Sequence changes in an antibody Fv designed against an ArsR family regulator

The target was an ArsR family transcriptional regulator from Desulfovibrionaceae.

Target sequence (residues cited without a prefix): MHLMEQLAERLKGLSDPTRLRLLALLDCGELCICDLMEALSLPQSKVSRHMSFLKKSGWVTSHRKGKWVYYTLADPDDQLQVAILTTLREYLPNLAVGAEDHERLKQYLKIKNADSCG

Starting Fv (heavy chain H: and light chain L:, each numbered sequentially): VH: EVQLVESGGALVQPGRSLRLSCAASGFTFEGAAMHWVRQAPGKGLEWVSGIEFPPSRVGYADSVKGRFTISRDNAKNSLYLQVNSLRAEDTALYYCVKEGPDDSDEDEDDYGMLYWGQGTLVTVSS VL: DIVMTQFPLSLPVTPGEPASISCRSSQSLLESDGVSLLDWYLQKPGQSPQLLIYLASNRASGVPDRFSGSGSGTDFTLKISRVEAEDVGVYYCMQDVGDYTFGQGTRLEIK

Predicted starting complex, target first:
């Protein structure tokens, strides 16, 4: 894949309101699909589709902790990705939708069972 | 490796009830969205019901609402479908289905109804 | 309710020749990011269904590259560039916008 095509594919990962909201939530740390579902008030199939897209486009990574899979922002691998993530992390929390998502996540994490992502 | 094994299908008279079971292994069951899909003999596929992780959202096809109840027992890695007030048109092979990707498999990139059991046959006949 | 209509319902094909199966939905399957929530499944004789194509055009793992999906919104096509004997079975499209619904199925047979 040529560098211009690689960049285009990476940027397609960001061209959706739901995926931008997911990235903003992952700035808080590692989360599982169930955390993201609650924060966005979206069904599992929708969240899973968007997370797969973000993972394939290089913006998130996943890892198993015990029996659950958790997601985090990917470590940036070039200057452009660093700049984009830095800008998004500074800008997205100022949007009303992002603040609402974070509040729902915060309330969910307070009542979540300690044994699971769900 | 993901495995789904259905059981509980039988030959029954109209108006009776059955409980279908699906034993799951090879993934973190409580993190998976699960479905029941049925296929009448010689016919096509029909989605029946689905359940997401707890606190669970459930869904039902209009043809079974009020008569069928989906549930899961995460301690037993089991999915259930309680089928009440059975009718002749409920005669079908009932498949247990795992959707992906989900919290149970970090390496799964494919989206959709990924894993299907062999099915359990329900026959409703007088 | 979203109605999924497949055509043809029966498709006899000579081995080595291409095949094309159409699926039409009663409503747009398009999401805000331009992705259509349309999957294709194959049920081989005596087997459970298996995923072939997800999100209109993505091949599932292990699916040969002779299978391709295209289309957007309401009209979708599954193509097999060169049919092989193991491709025999019934092909179903399915939508994932609302309650899941399948097309009636297209039976592909070798003649």

All structures and all shifts in binding were computed by a model that assessed predicted interfaces, and none was measured.

The first candidate, H:D103L in CDR-H3, was predicted to bind far more tightly than the starting design. The aspartate had lain against Ile33 and Trp68, with hydrogen bonds to the backbones of Ile33 and Val69. Leucine gave up those bonds but kept the packing and extended it to Gln44 and Cys117, although H:Thr28, H:Glu52 and H:Phe53 lost contacts. A nonpolar side chain probably suited this largely hydrophobic patch better than a carboxylate, which is costly to remove from water. This candidate became the incumbent.

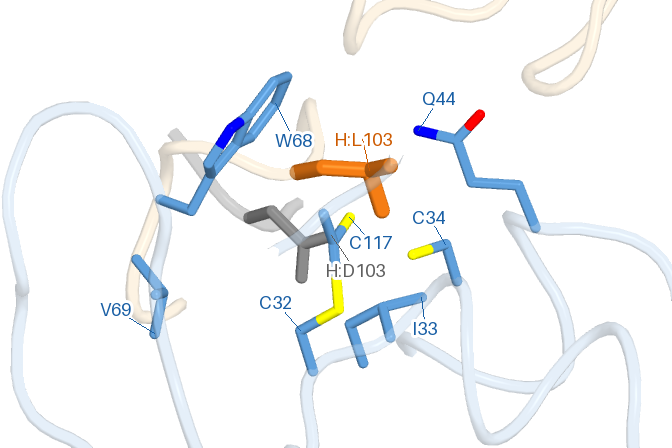
H:D103L is shown with the old side chain in gray, the new one in orange, and target residues including Ile33, Gln44, Trp68 and Cys117 in blue. Throughout, dashed lines are the polar contacts of just the one model drawn; a bond that most other predictions lack is treated as absent in the text.

H:A33K in CDR-H1 underperformed the incumbent in silico and was dropped. Alanine had only grazed Gln44, and lysine did no more than graze Gln44 and Ser45. Elsewhere, H:Glu106 reached Ser62 and L:Asp33 reached His50. These contacts did not explain the decline, though a charge left at the interface without a partner may have been a cost.

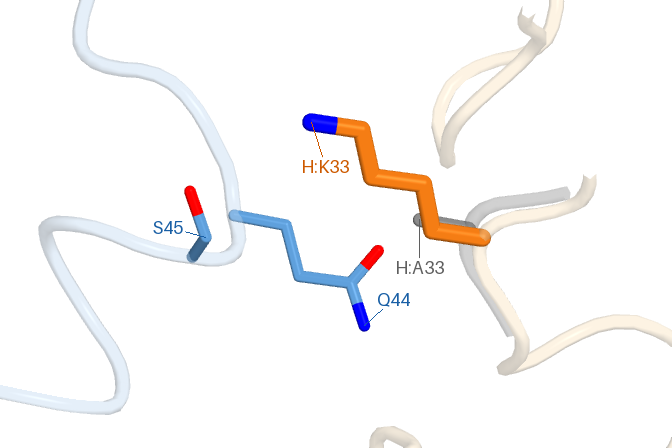
H:A33K is shown beside target Gln44 and Ser45.

The pair H:G31A/L:D33Y made the Fv far less likely to bind, by the model, and was not kept. In the incumbent, the H:Gly31 backbone hydrogen-bonded to Gln44, while L:Asp33 in CDR-L1 formed salt bridges with Arg19 and Arg49 despite lying against the like-charged Asp16. The candidate could not be placed reliably on the target, so its contacts were unknown. Crowding at the glycine site and loss of the light-chain charge were both possible causes.

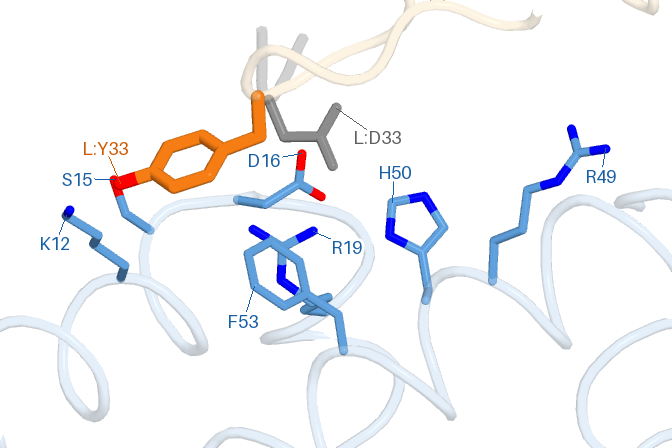
L:D33Y is shown with target residues including Asp16, Arg19 and Arg49.

With L:D33T/L:V35W, predicted affinity stayed about the same. Threonine lost the arginine salt bridges and held no lasting contact, but it also removed the negative charge beside Asp16. Where L:Val35 had met only Arg49, tryptophan spread across Arg49, His50 and Phe53. H:Leu103 also gained a backbone hydrogen bond with Val69, and L:Glu31 settled against Lys46. The added aromatic packing may have offset the lost salt bridges, but neither change was tested alone. The incumbent stood.

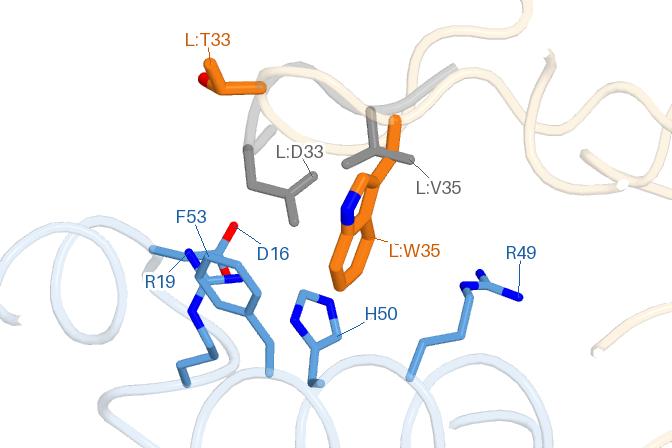
L:D33T/L:V35W is shown with target Asp16, Arg19, Arg49, His50 and Phe53.

H:L103I was expected to reduce affinity, so leucine stayed. Isoleucine touched the same residues, Ile33, Gln44, Trp68 and Cys117, and the only loss was a hydrogen bond from H:Glu106 to Ser62. The contacts thus offered little explanation. Isoleucine branches closer to the backbone and may have fitted the loop less comfortably, suggesting that shape mattered here as well as hydrophobicity.

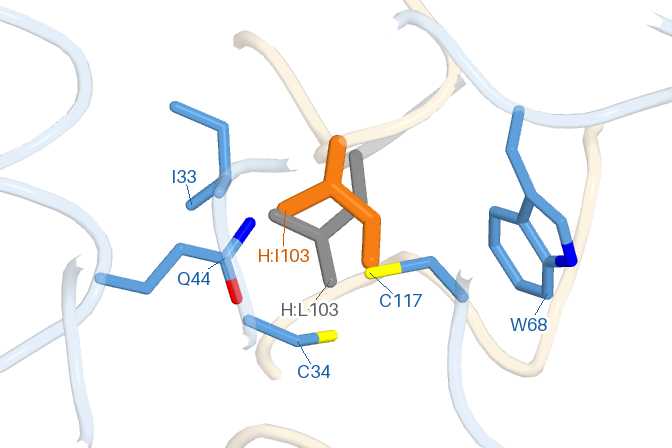
H:L103I is shown among target Ile33, Cys34, Gln44, Trp68 and Cys117.

The candidate carrying H:E52P/L:D33N was expected to be a much weaker binder and was set aside. H:Glu52 in CDR-H2 had rested on Pro43 and hydrogen-bonded to the Gln44 backbone, a bond that a proline side chain cannot make. Asparagine preserved the size of L:Asp33 but not the charge that paired with Arg19 and Arg49. The model found no dependable arrangement for the complex, and either change could have been responsible.

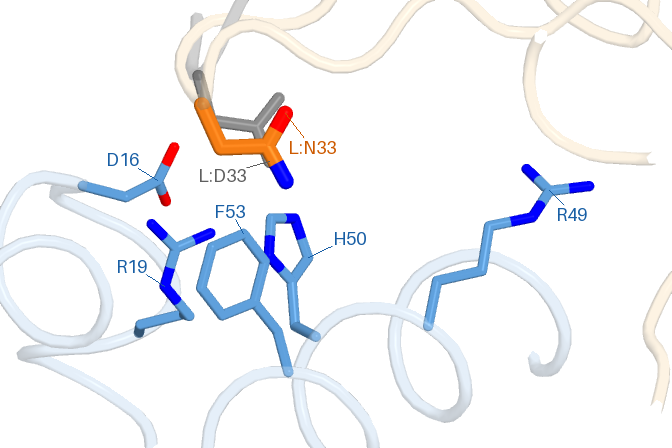
L:D33N is shown near target Asp16, Arg19, Arg49, His50 and Phe53.

H:E52Y, made alone, underperformed by a wide margin in silico. Tyrosine kept neither the contact with Pro43 nor the bond to the Gln44 backbone, and it found no stable partner of its own. A new salt bridge between H:Asp109 and Lys56 did not compensate. The site appeared to favor a slim, flexible hydrogen-bond acceptor over a bulky ring, and glutamate was retained.

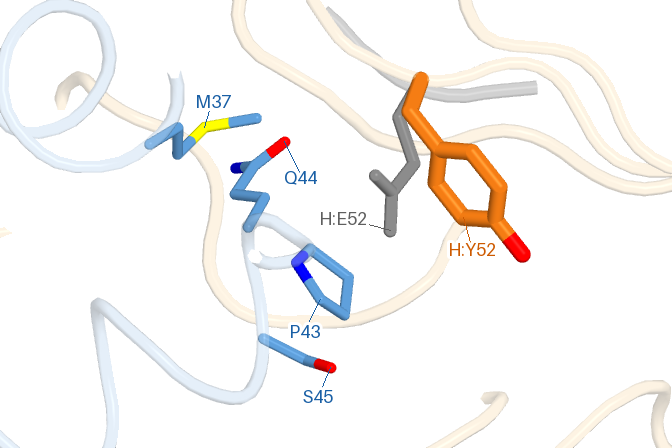
H:E52Y is shown with target Met37, Pro43, Gln44 and Ser45.

Together, H:E108P/L:S32T were expected to enhance affinity. Threonine preserved the serine's hydrogen bond to Asp16 and added packing against Pro17, plausibly through its extra methyl group. H:Glu108 had only brushed Lys56, and proline likewise brushed Ser48 and Ser52, so any benefit there may have come from stiffening CDR-H3. The H:Glu106 backbone gained a bond to Lys55 and L:Asp33 met His50, while H:Tyr111 lost its bond to the Ser48 backbone. Their separate effects were unknown, and both changes entered the incumbent.

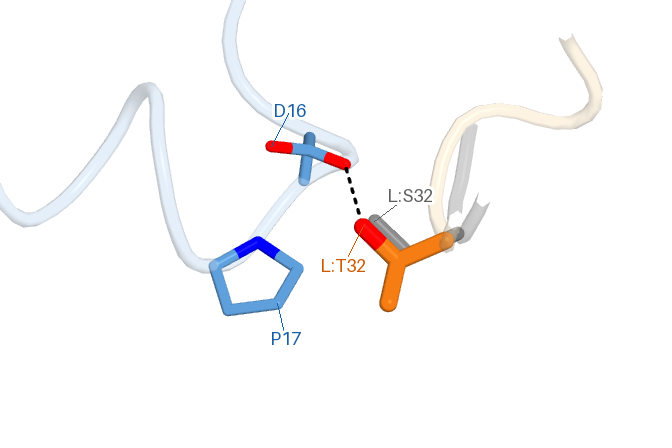
L:S32T is shown next to target Asp16 and Pro17.

H:S104A performed on a par with the new incumbent in silico and was not adopted. Serine had bonded to Arg64 through its backbone, and alanine did the same. The hydroxyl therefore seemed to contribute little, as would be expected for a contact made by the main chain.

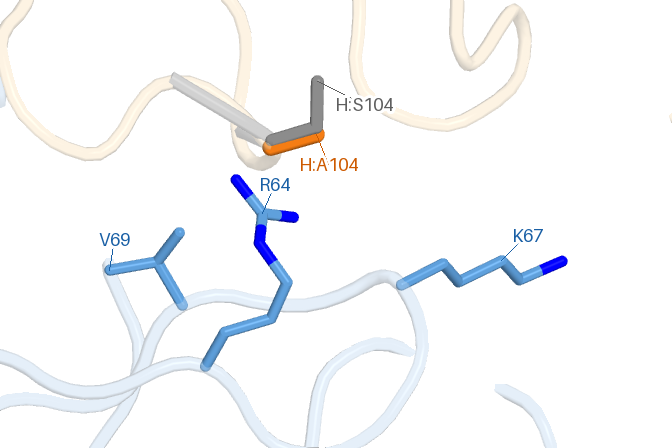
H:S104A is shown with target Arg64, Lys67 and Val69.

An Fv with H:D105E/H:Y111N was predicted to bind more weakly, and the incumbent was unchanged. Either acid at heavy position 105 made only glancing contact around Val69 and Tyr71. H:Tyr111, however, had leaned on Ser48 and Arg49, and asparagine held neither. CDR-L1 also lost its packing with Pro17 and His50 and a backbone bond to Asp16. Removal of the aromatic ring was the likelier cause, although it was not tested separately.

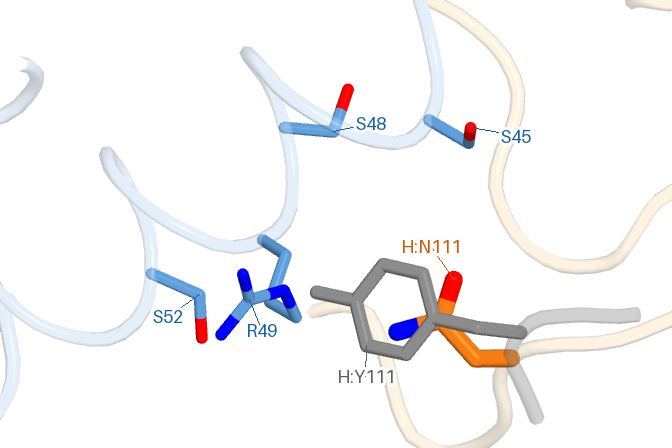
H:Y111N is shown beside target Ser45, Ser48, Arg49 and Ser52.

H:G31F/H:Y111H was expected to reduce affinity sharply and was discarded. Phenylalanine kept the glycine's backbone bond to Gln44 and lay against Lys67 and Trp68, but H:Thr28, H:Glu30 and H:Leu103 all lost their hold on Trp68. Histidine retained Arg49 but not Ser48. New contacts with Met37, Arg64 and Arg49 elsewhere did not make up the difference. The phenyl ring may have displaced its neighbors from Trp68, though the smaller ring at heavy position 111 could also have contributed.

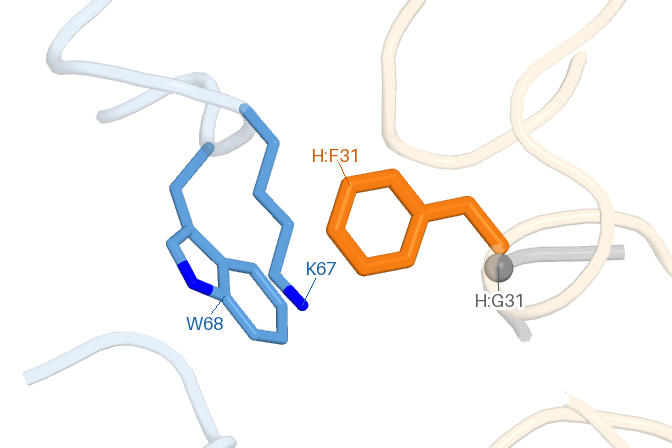
H:G31F is shown with target Lys67 and Trp68.

The combination H:F53G/H:S104H outperformed the incumbent in silico. Glycine gave up the phenylalanine's contacts with Cys34, Ser116 and Cys117 and formed a backbone hydrogen bond to Gln44. Nearby, H:Pro54 came against Trp68 and Ser116 and H:Arg57 bonded to the Met37 backbone, as if CDR-H2 had settled closer. Histidine kept the main-chain bond to Arg64, added a bond to the Lys67 backbone and nestled against Lys67 and Trp68. Contacts from H:Thr28 to Trp68 and from L:Asp33 to His50 were lost. Either change or both could have supplied the gain, and both were carried forward.

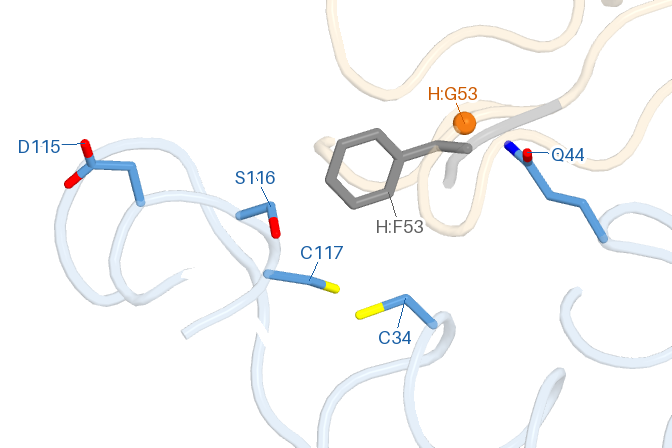
H:F53G is shown with target Cys34, Gln44, Asp115, Ser116 and Cys117.

By the model, H:R57L/L:D33G was much less likely to bind than this incumbent. H:Arg57 had formed a salt bridge with Glu38 as well as its bond to Met37, whereas leucine made no persistent contact. Glycine bonded to Asp16 through its backbone but could not pair with Arg19 or Arg49. L:Glu31, L:Thr32 and H:Tyr111 also lost interactions, against gains by H:Pro55 and H:Pro101. The loss of charge pairing in separate loops probably drove the decline, and neither change was kept.

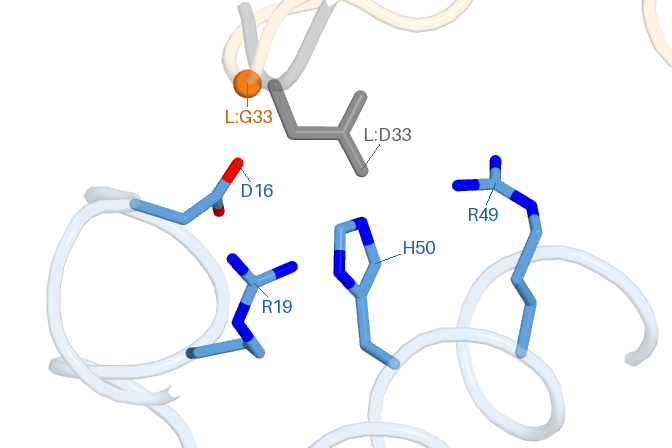
L:D33G is shown near target Asp16, Arg19, Arg49 and His50.

H:H104Y gave a candidate that was expected to be a weaker binder. Tyrosine maintained the backbone bond to Arg64 and the contact with Trp68, but lost both the hydrogen bond and the packing with Lys67. H:Tyr111 also left Ser48. New salt bridges from H:Glu106 to Lys55 and Arg64 and a bond from H:Pro101 to Gln44 were not enough to compensate. Histidine stayed, its compact ring apparently better placed to donate a hydrogen bond to the Lys67 backbone.

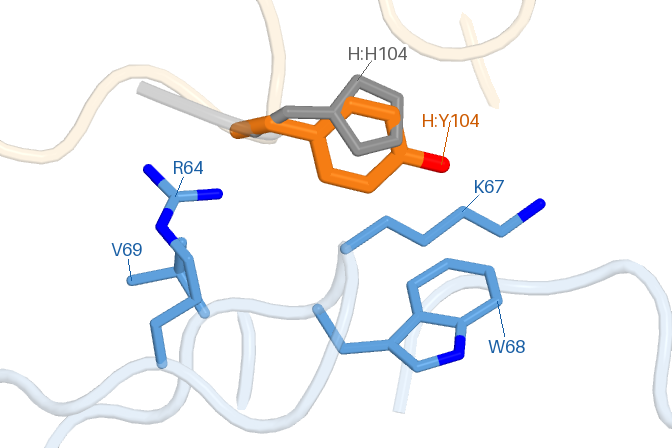
H:H104Y is shown among target Arg64, Lys67, Trp68 and Val69.

H:L114K/L:V35I left predicted affinity essentially unchanged and was not taken up. Neither leucine nor lysine at heavy position 114 engaged the target consistently. Isoleucine only skimmed Arg49, against which L:Val35 had packed, which suggested that this contact could loosen at little cost.

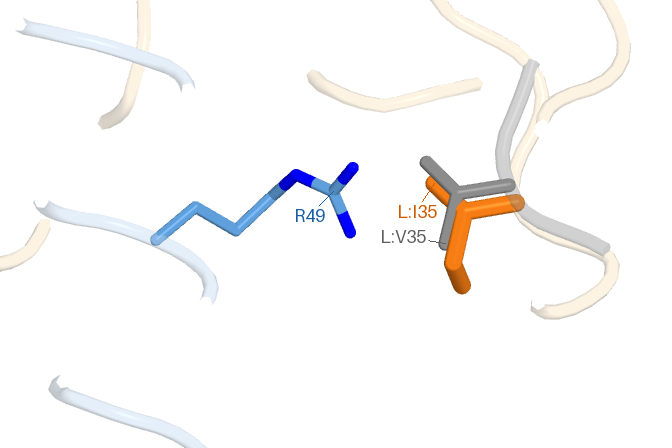
L:V35I is shown beside target Arg49.

With H:E99L/H:H104R, the Fv was predicted to bind more weakly, and the incumbent remained. H:Glu99 had made only marginal contact with Ser45, and leucine made none that lasted. Arginine kept the histidine's bonds to Arg64 and Lys67 and its packing with Lys67, but it lost Trp68 and brought a positive charge close to Arg64. H:Glu106 again gained salt bridges with Lys55 and Arg64. Repulsion and lost ring packing were plausible causes, although an effect of H:E99L on the loop could not be excluded.

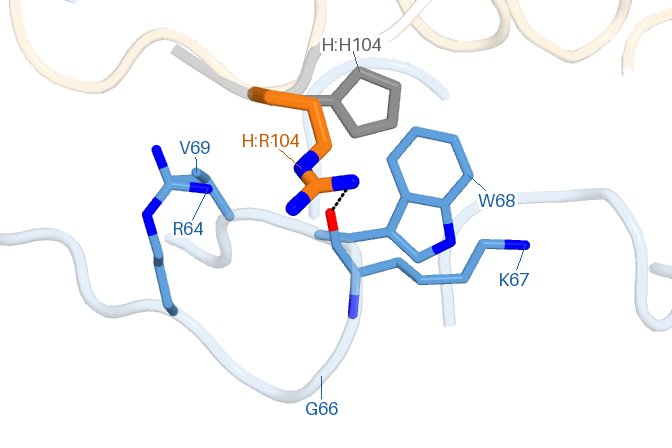
H:H104R is shown with target Arg64, Gly66, Lys67, Trp68 and Val69.

The best design overall carried H:F53G/H:D103L/H:S104H/H:E108P/L:S32T. It was predicted to bind far more tightly than the starting Fv, and its interface was modelled with confidence.

Final Fv: VH: EVQLVESGGALVQPGRSLRLSCAASGFTFEGAAMHWVRQAPGKGLEWVSGIEGPPSRVGYADSVKGRFTISRDNAKNSLYLQVNSLRAEDTALYYCVKEGPDLHDEDPDDYGMLYWGQGTLVTVSS VL: DIVMTQFPLSLPVTPGEPASISCRSSQSLLETDGVSLLDWYLQKPGQSPQLLIYLASNRASGVPDRFSGSGSGTDFTLKISRVEAEDVGVYYCMQDVGDYTFGQGTRLEIK

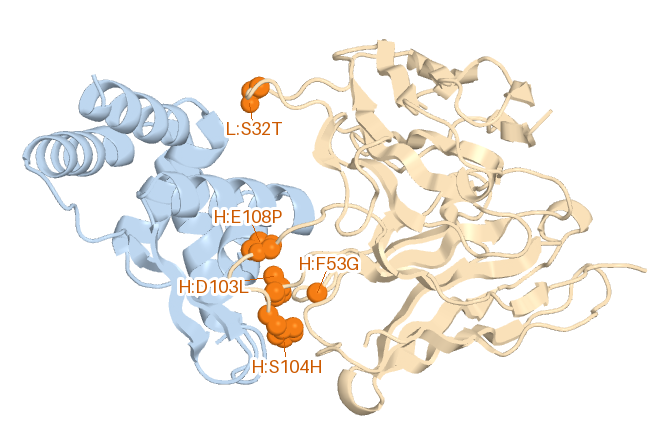
The final complex is shown with the target in pale blue, the Fv in pale orange, and the side chains that differ from the start as orange spheres.

Taken together, the predictions favored a hydrophobic CDR-H3 anchor surrounded by polar and charged contacts. The clearest preference was for H:Leu103 against Ile33, Gln44, Trp68 and Cys117, over both aspartate and isoleucine. Beside it, H:His104 was the only residue tried at that position that packed against both Lys67 and Trp68. In CDR-H2, the model strongly preferred H:Glu52, bonded to the Gln44 backbone, to tyrosine.

The other preferences rested on paired changes and were less certain. They included H:Gly31 and H:Gly53, whose backbones bonded to Gln44, H:Pro108 within CDR-H3, the aromatic H:Tyr111 over Ser48 and Arg49, and the small, polar L:Thr32 at Asp16 and Pro17. Complementary charges also appeared useful, with H:Arg57 facing Glu38 and L:Asp33 facing Arg19 and Arg49. Losing that aspartate was tolerated only in the candidate that also placed tryptophan at light position 35. The predictions argued against added bulk at heavy position 31, lysine at heavy position 33, a positive charge beside Arg64, and the removal of salt bridges without nearby packing to replace them.